# Point mutations in a nanobody against a Candida Complex 1 LYR protein

Target, the Candida Complex 1 LYR protein (possibly one domain of it): MPFSRTFATKSTIKNALSLEEFLFRSRAISIYRELCREIYKTHERQDLMRFLRDEFKVNSKQSDLQYRKYLLSQALNTINQMTASLGITIKKNL

Starting binder, a nanobody (VHH): QVQLQESGGGLVQAGGSLRLSCAVSGITVSDANMYWYRQAPGKQRELVAIISITGRTWYADSAKGRFTISRDNTKNTVYLQMDNLKPEDTAVYYCNALYGPDSYWGQGTQVTVSS

Predicted structure:
């Protein structure tokens, strides 16, 4: 069924948010995988992996994309502080 | 203006307990990753505990099983409950907030554990 101009605008907005969310999710998954690979190589992997997994899990349940971006940035900075305190070097191509 | 004010330090005998408080103004604590650090004289500052924005916690090995970080969003305050204190826990304890790109520090509170 054809829809009004307003419906087309809503559909376009949905697609834009869906695309931006898809790109963010793809980036977040890539970052997660890279961090897991680097953390697994360390003797502190149990605690770091637990923290990383939990932070990304909570992030994935959020609906507001800007908040998800903020949470990701804060998690990465915290992981940097944790690894610095533990004397661990992790590759950070993020 | 963001301010962090630590309190609750003091002198305690080994095996005792203290609860540190970090009262925060200028930001909402649930929007920041919150940290406790400590620094003994002549030593490097070390990370003790973390509570993230999402409520996830982490502890340094020296603190595990003895220290508990918590957050009270209604009082905009972060706590460090320290149990079974040891002389090696003697240090100035600092509250730290990471809010966006900015890091904020309190003035510190002295904890002294006597044997």
């Amino acid at each position: 069924m054809p829809f009004s101009r307003t419906f087309a605008t809503k559909s376009t907005i949905k697609n834009a948010l869906s695309l931006e969310e898809f790109l963010f999710r793809s980036r977040a998954i890539s970052i997660y995988r890279e961090l897991c690979r680097e953390i697994y190589k360390t003797h502190e992997r149990q605690d770091l992996m637990r923290f990383l997994r939990d932070e990304f899990k909570v992030n994935s349940k959020q609906s507001d994309l800007q908040y998800r971006k903020y949470l990701l940035s804060q998690a990465l900075n915290t992981i940097n502080q944790m690894t610095a305190s533990l004397g661990i070097t992790i590759k950070k191509n993020l | 203006q963001v301010q962090l004010q630590e309190s609750g330090g003091g002198l305690v005998q080994a095996g005792g307990s203290l609860r540190l408080s970090c009262a925060v103004s200028g930001i909402t604590v649930s929007d920041a990753n919150m940290y406790w650090y400590r620094q003994a004289p002549g030593k490097q500052r070390e990370l003790v505990a973390i509570i993230s924005i999402t409520g996830r916690t982490w502890y340094a090995d020296s603190a595990k099983g003895r220290f508990t970080i918590s957050r009270d969003n209604t009082k905009n305050t972060v706590y460090l409950q320290m149990d079974n204190l040891k002389p090696e826990d003697t240090a100035v304890y600092y509250c730290n907030a990471l809010y966006g790109p900015d890091s904020y520090w309190g003035q510190g509170t002295q904890v002294t554990v006597s044997s």

The site is mostly helical. One stretch of the target presents acidic Asp47, Asp54 and Glu55 alongside Phe51 and Val58. Another, from Tyr70 to Leu86, mixes hydrophobic and neutral polar side chains. Residues are numbered sequentially along each chain, not by an antibody scheme.

All structures and binding effects here are computed, and experiments would be needed to confirm them. Each design adds one mutation to the running best, initially the starting binder, and is compared with it. Only improvements are carried forward.

## 1. Tyr35 to Lys

Binder Tyr35, in CDR1, lies against target Thr78 and Gln81 and hydrogen-bonds to Thr78. Scored against the target, the Lys variant shows a predicted loss in affinity. Lysine bonds to Gln81 but leaves Thr78, and binder Tyr37 loses its own bond to Gln81. A flexible, charged chain seems a poor substitute for a ring on this neutral surface.

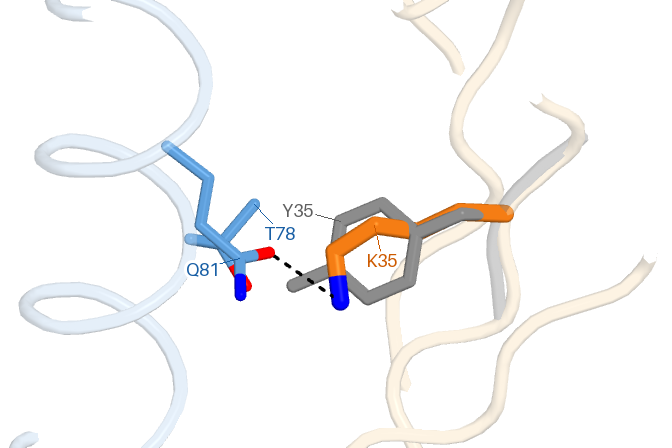
Binder Tyr35 (gray) to Lys (orange), with target Thr78 and Gln81 (blue). These views use one predicted model apiece and draw its polar contacts as dashes; the text follows the consensus of the predictions, so the two can differ.

## 2. Ile53 to Lys

Binder Ile53, in CDR2, nestles against target Tyr70, Leu71 and Gln74. The computed verdict on Lys is that it strongly destabilizes binding. No reliable bound arrangement emerges, plausibly because burying a charge in this largely hydrophobic patch is costly.

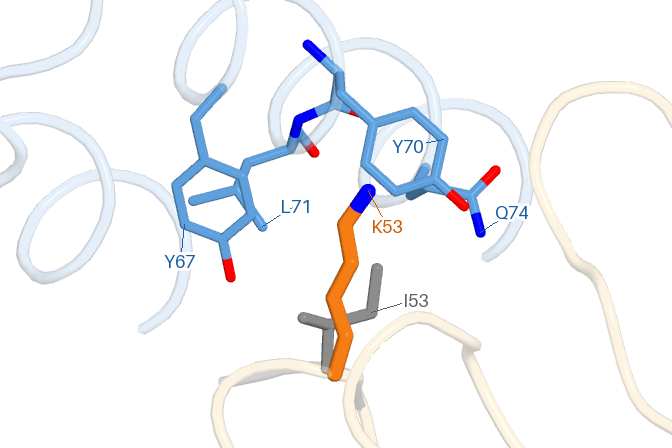
Binder Ile53 to Lys, overlaid on the earlier pose, with target Tyr67, Tyr70, Leu71 and Gln74.

## 3. Arg56 to Glu

Binder Arg56, in CDR2, rests along target Phe51, Asp54 and Glu55. Per the model, Glu probably lowers affinity sharply. The binder can no longer be placed with confidence. Reversing the charge beside two target carboxylates likely turns attraction into repulsion.

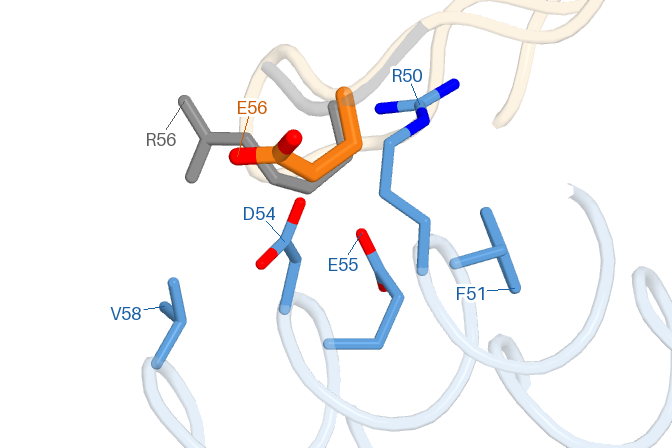
Binder Arg56 to Glu, with target Arg50, Phe51, Asp54, Glu55 and Val58.

## 4. Asp102 to Tyr

Binder Asp102, in CDR3, has no persistent contact with the target. The Tyr variant shows essentially no change in predicted affinity and is not kept. Tyrosine also stays clear of the target, which probably explains the tolerance, although binder Leu47 gains a backbone hydrogen bond to target Ser85.

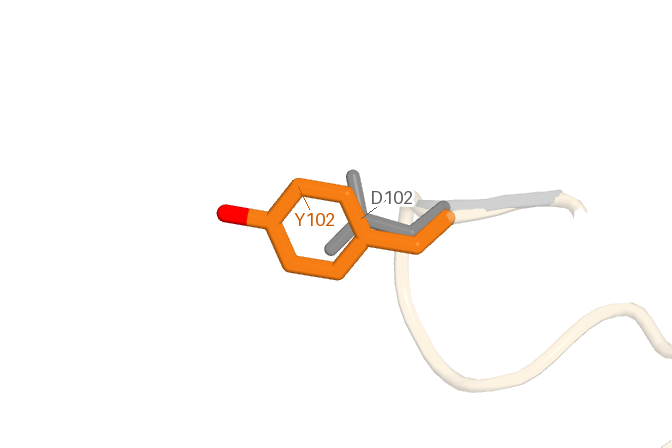
Binder Asp102 to Tyr, with no target residue near enough to draw.

## 5. Asn33 to Asp

Binder Asn33, in CDR1, hydrogen-bonds to target Thr78 and the backbone of Gln74. The change to Asp is predicted to stabilize binding, and this design becomes the running best. Aspartate bonds to both residues and fits closely against them. Binder Tyr37 now bonds to target Ser85, and binder Asn96 to target Gln81, while binder Tyr35 and Ile50 give up contacts with target Thr78. A short, strong hydrogen-bond acceptor may seat this face more favorably.

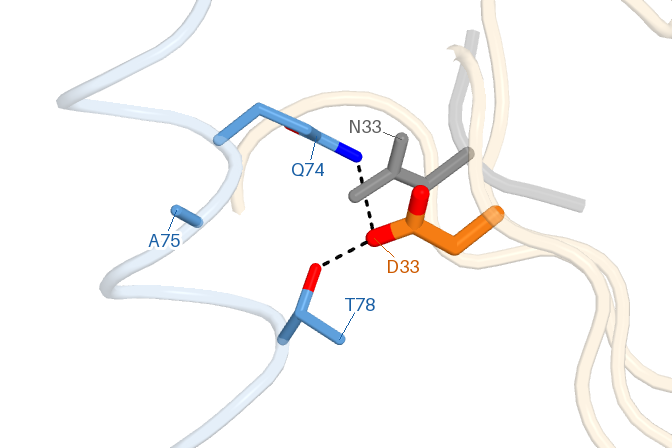
Binder Asn33 to Asp, with target Gln74, Ala75 and Thr78.

## 6. Gly100 to Asn

In the running best, binder Gly100 of CDR3 makes backbone hydrogen bonds to target Gln74 and Asn77. According to the model, Asn probably weakens binding. It keeps the Gln74 bond and bonds to target Ser73 and Asn77, but binder Asp61 now lies near the like-charged target Glu44. The loop may need glycine's small size or backbone freedom more than added polar contacts.

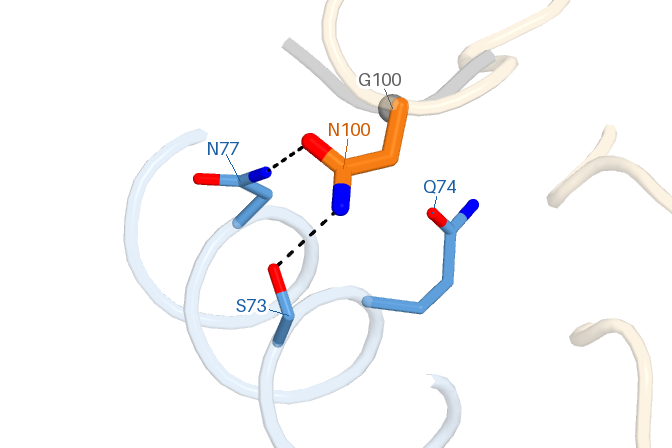
Binder Gly100 to Asn, with target Ser73, Gln74 and Asn77.

## 7. Ser52 to Thr

Binder Ser52, in CDR2, touches target Phe51 and hydrogen-bonds to Glu55. With Thr, computed affinity is about the same, and the running best stands. Threonine keeps both interactions and fits closer to Glu55, while binder Thr54, Arg56 and Trp58 each shed some contact. Retaining a small side chain with a hydroxyl appears sufficient.

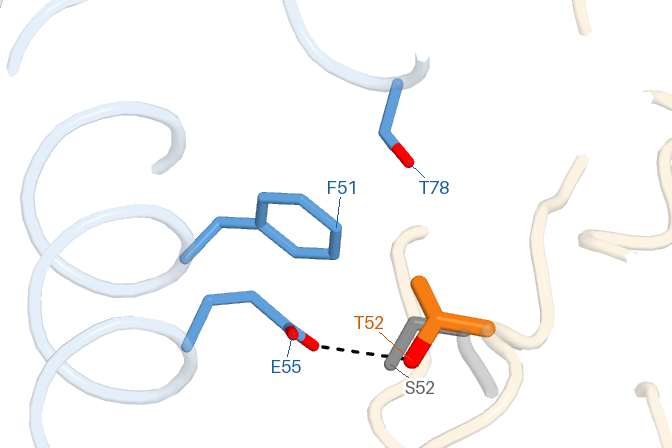
Binder Ser52 to Thr, with target Phe51, Glu55 and Thr78.

## 8. Thr57 to Met

Binder Thr57, in CDR2, only grazes target Phe51. The mutation to Met is predicted to be neutral for binding and is set aside. Methionine makes the same marginal contact, suggesting that its extra length finds nothing useful to reach.

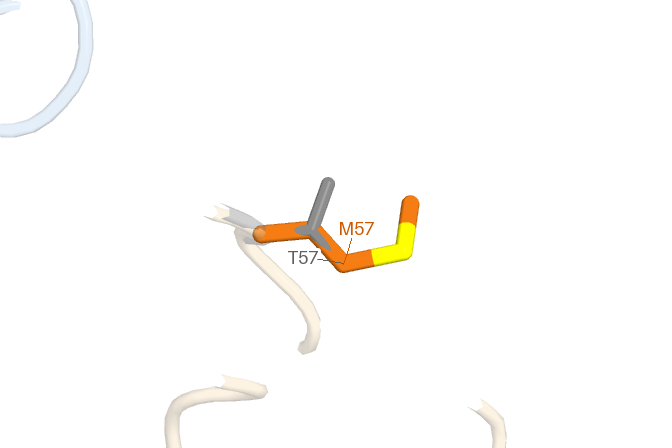
Binder Thr57 to Met, with no target residue close enough to show.

## 9. Gly100 to Tyr

Binder Gly100, bonded through its backbone to target Gln74 and Asn77, now receives an aromatic ring. Per the model, Tyr probably lowers affinity. It lies against target Ser73 and Asn77 but keeps only the Gln74 bond. Binder Asp33 loosens against target Gln74 and Thr78, as binder Tyr35 and Ile50 return to Thr78. Bulk here may shift the whole face.

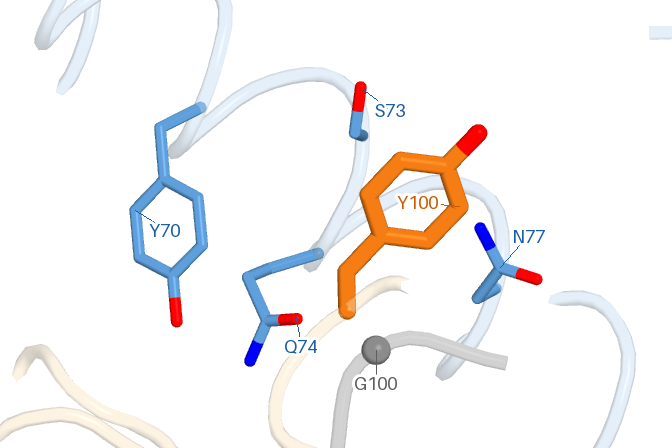
Binder Gly100 to Tyr, with target Tyr70, Ser73, Gln74 and Asn77.

## 10. Thr54 to Asp

Binder Thr54, in CDR2, hydrogen-bonds to target Glu55 and sits against Val58 and Leu71. The Asp variant shows a large predicted loss in affinity. Its position on the target becomes uncertain. The likely cause is that a hydroxyl donor gives way to a carboxylate, which would repel Glu55 and suit the hydrophobic neighbors poorly.

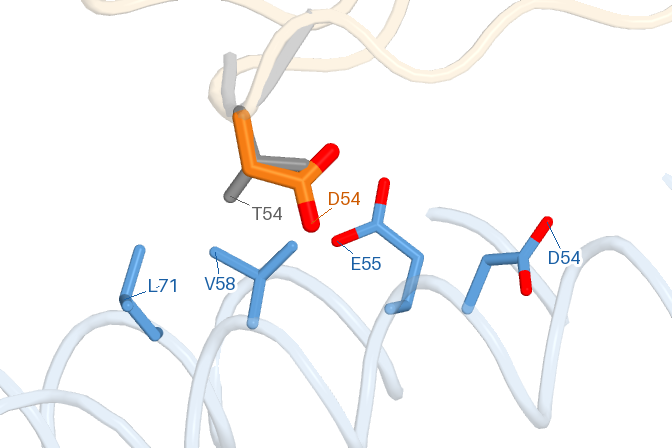
Binder Thr54 to Asp, overlaid on the earlier pose, with target Asp54, Glu55, Val58 and Leu71.

## 11. Asp33 to Gln

Binder Asp33 touches and hydrogen-bonds to target Gln74 and Thr78. The computed verdict on Gln is that it destabilizes binding. Glutamine bonds to Thr78 and the Gln74 backbone, much as asparagine did, and binder Tyr37 loses its hold on target Ser85. Both amides trail aspartate, suggesting that the carboxylate matters.

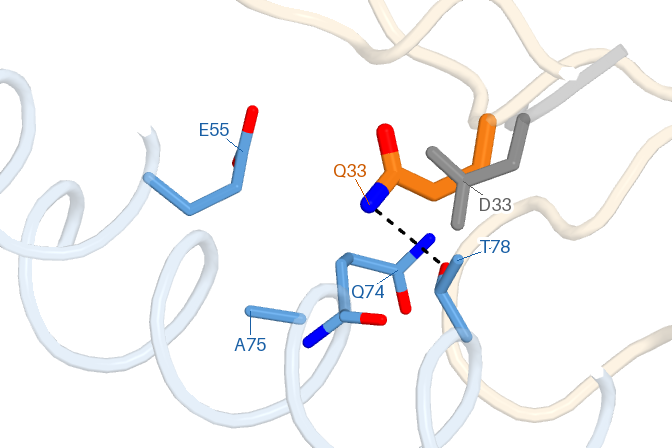
Binder Asp33 to Gln, with target Glu55, Gln74, Ala75 and Thr78.

## 12. Ile53 to Trp

Binder Ile53 occupies the patch formed by target Tyr70, Leu71 and Gln74. The model indicates that Trp probably reduces affinity greatly. It yields no dependable binding geometry. Tryptophan is hydrophobic, but its rigid double ring is presumably too large for the space.

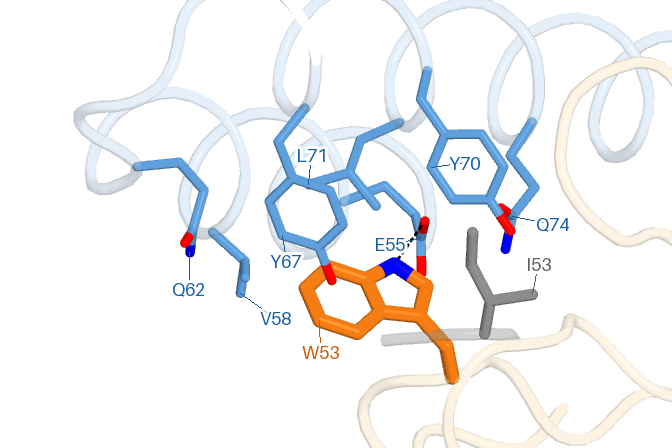
Binder Ile53 to Trp, with target Glu55, Val58, Gln62, Tyr67, Tyr70, Leu71 and Gln74.

## 13. Pro101 to Tyr

Binder Pro101, in CDR3, makes only slight contact with target Asn77. Scored against the target, the Tyr variant shows a steep drop in predicted affinity. Tyrosine merely brushes target Ser73, while binder Asp33 and Tyr37 fit less closely. Its own contacts do not explain the drop; proline may serve to shape the loop.

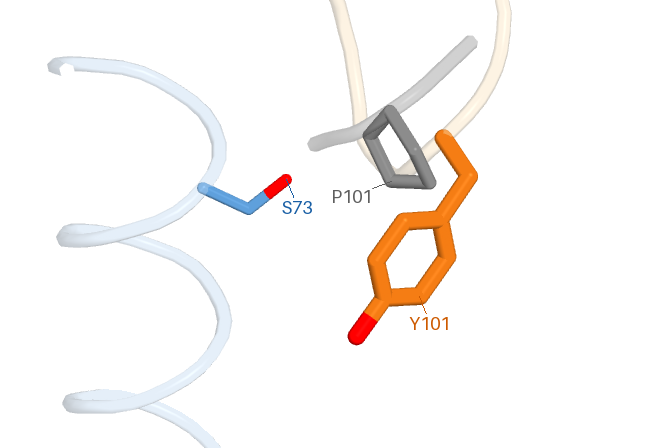
Binder Pro101 to Tyr, with the earlier binder overlaid on the new pose and target Ser73 shown.

## 14. Tyr35 to Asn

In the running best, binder Tyr35 leans on target Gln81. The change to Asn is predicted to be strongly destabilizing for binding. Asparagine hardly reaches Gln81, binder Asp33 loosens, and binder Tyr37 loses its bond to target Ser85. Together with the lysine result, this suggests that the ring fills space that slimmer or shorter side chains cannot.

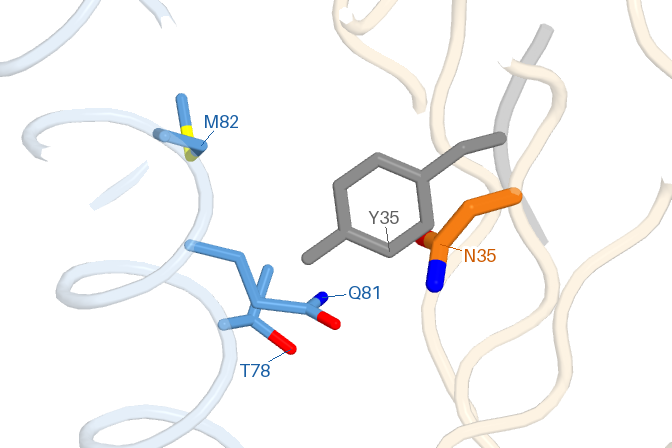
Binder Tyr35 to Asn, with target Thr78, Gln81 and Met82.

## 15. Trp58 to Val

Binder Trp58, in CDR2, spans target Asp47, Phe51, Met82 and Leu86. Per the model, Val probably lowers affinity by a wide margin. Valine reaches only Phe51 and Met82. Binder Asp61 moves away from target Asp47, but binder Lys64 approaches the like-charged target Arg45. The smaller side chain likely leaves much of a broad hydrophobic surface uncovered.

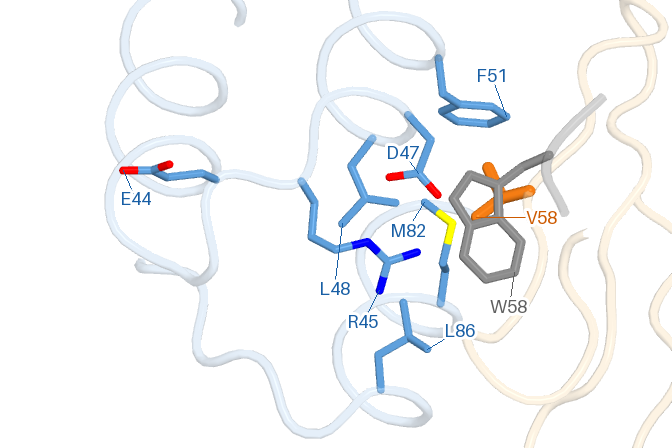
Binder Trp58 to Val, with target Glu44, Arg45, Asp47, Leu48, Phe51, Met82 and Leu86.

## 16. Pro101 to Leu

Binder Pro101 sits at the fringe of the interface, by target Asn77. The Leu variant shows a loss in computed affinity. Leucine grazes Asn77 just as lightly, yet binder Asp33 and Tyr37 loosen, as they did with tyrosine at this position. The shared pattern points to an indirect role for proline's constrained backbone.

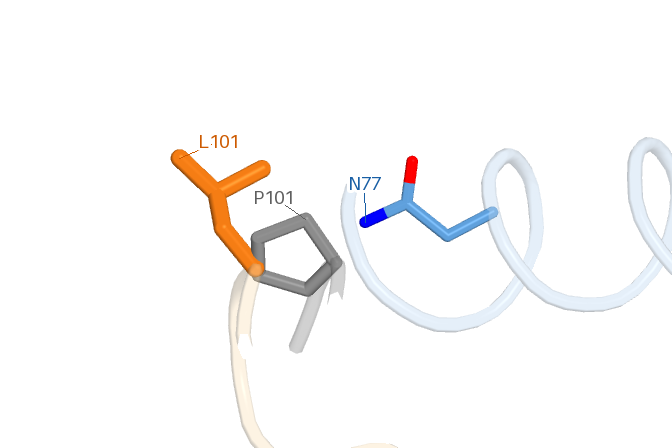
Binder Pro101 to Leu, with target Asn77.

## 17. Ser52 to Gln

Binder Ser52 lies by target Phe51, with a hydrogen bond to Glu55. The computed verdict on Gln is that it severely destabilizes binding. The complex has no well-defined arrangement. Since threonine is tolerated, glutamine is probably too long to bond to Glu55 without crowding the site.

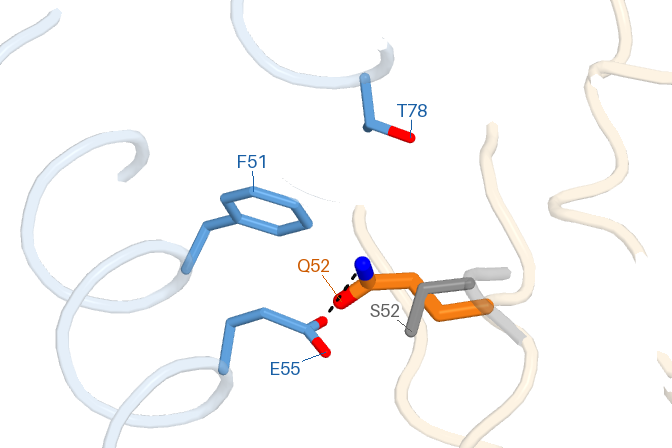
Binder Ser52 to Gln, with target Phe51, Glu55 and Thr78.

## 18. Ile53 to Leu

Binder Ile53, against target Tyr70, Leu71 and Gln74, is exchanged for its isomer. Per the model, Leu probably boosts affinity, and this design becomes the running best. Leucine touches the same residues, so the contacts alone do not explain the gain. Branching farther from the backbone may improve the fit while avoiding lysine's charge and tryptophan's bulk.

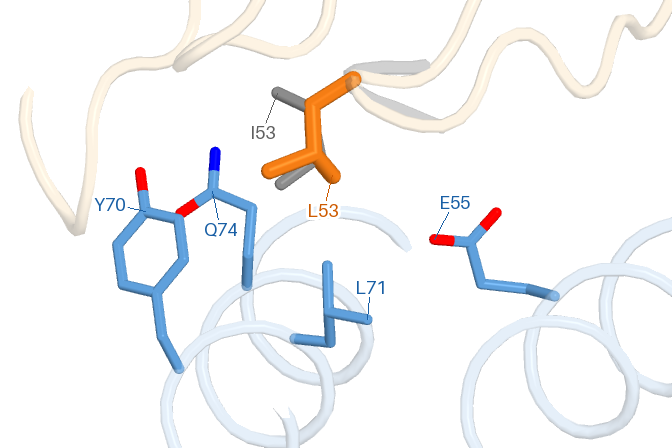
Binder Ile53 to Leu, with target Glu55, Tyr70, Leu71 and Gln74.

## 19. Gly100 to Pro

Binder Gly100 still makes backbone hydrogen bonds to target Gln74 and Asn77. The Pro variant shows a large predicted loss in affinity. Proline touches target Tyr70 and Gln74 but forms neither bond, and binder Tyr37 parts from target Ser85. Proline lacks a backbone NH and restricts the chain, which may explain why it is the costliest replacement tried for this glycine.

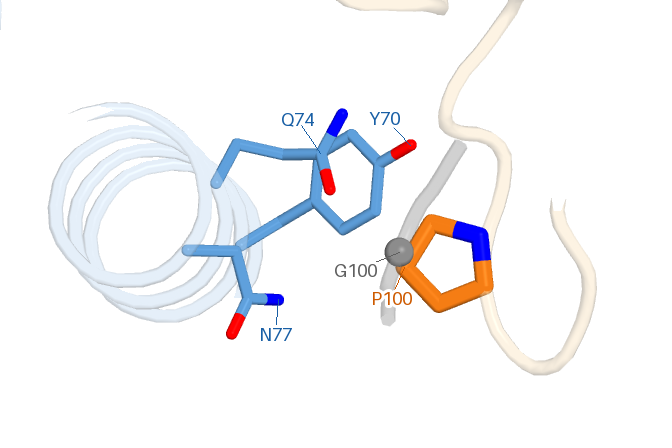
Binder Gly100 to Pro, with target Tyr70, Gln74 and Asn77.

## The best design

Design 18, carrying Asn33 to Asp and Ile53 to Leu, is the best overall. Its predicted binding is far better than that of the starting binder, and its interface is modelled with confidence.

Final sequence: QVQLQESGGGLVQAGGSLRLSCAVSGITVSDADMYWYRQAPGKQRELVAIISLTGRTWYADSAKGRFTISRDNTKNTVYLQMDNLKPEDTAVYYCNALYGPDSYWGQGTQVTVSS

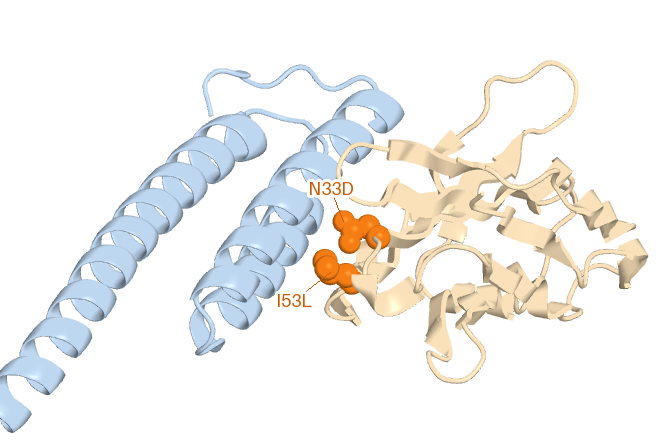
The final complex, with the target in pale blue, the binder in pale orange and the mutated side chains as orange spheres.

## What the target wants from a binder

In CDR2, the predictions favor a medium-sized aliphatic residue at binder position 53, preferably Leu, against target Tyr70, Leu71 and Gln74, and a large aromatic at 58 across target Phe51, Met82 and Leu86. The acidic stretch around target Glu55 suits small hydroxyl side chains at binder positions 52 and 54 and Arg at 56.

On the neutral polar surface of target Gln74, Thr78 and Gln81, they favor Asp at binder position 33 and Tyr at 35. In CDR3, they favor Gly100, whose backbone bonds to target Gln74 and Asn77, followed by Pro101. Binder positions 57 and 102 tolerate the replacements tried but offer no gain.

The changes to avoid, on these predictions, are acidic residues at binder positions 54 and 56, charge or great bulk at 53, a long side chain at 52, loss of the rings at 35 and 58, and replacement of the Gly-Pro pair.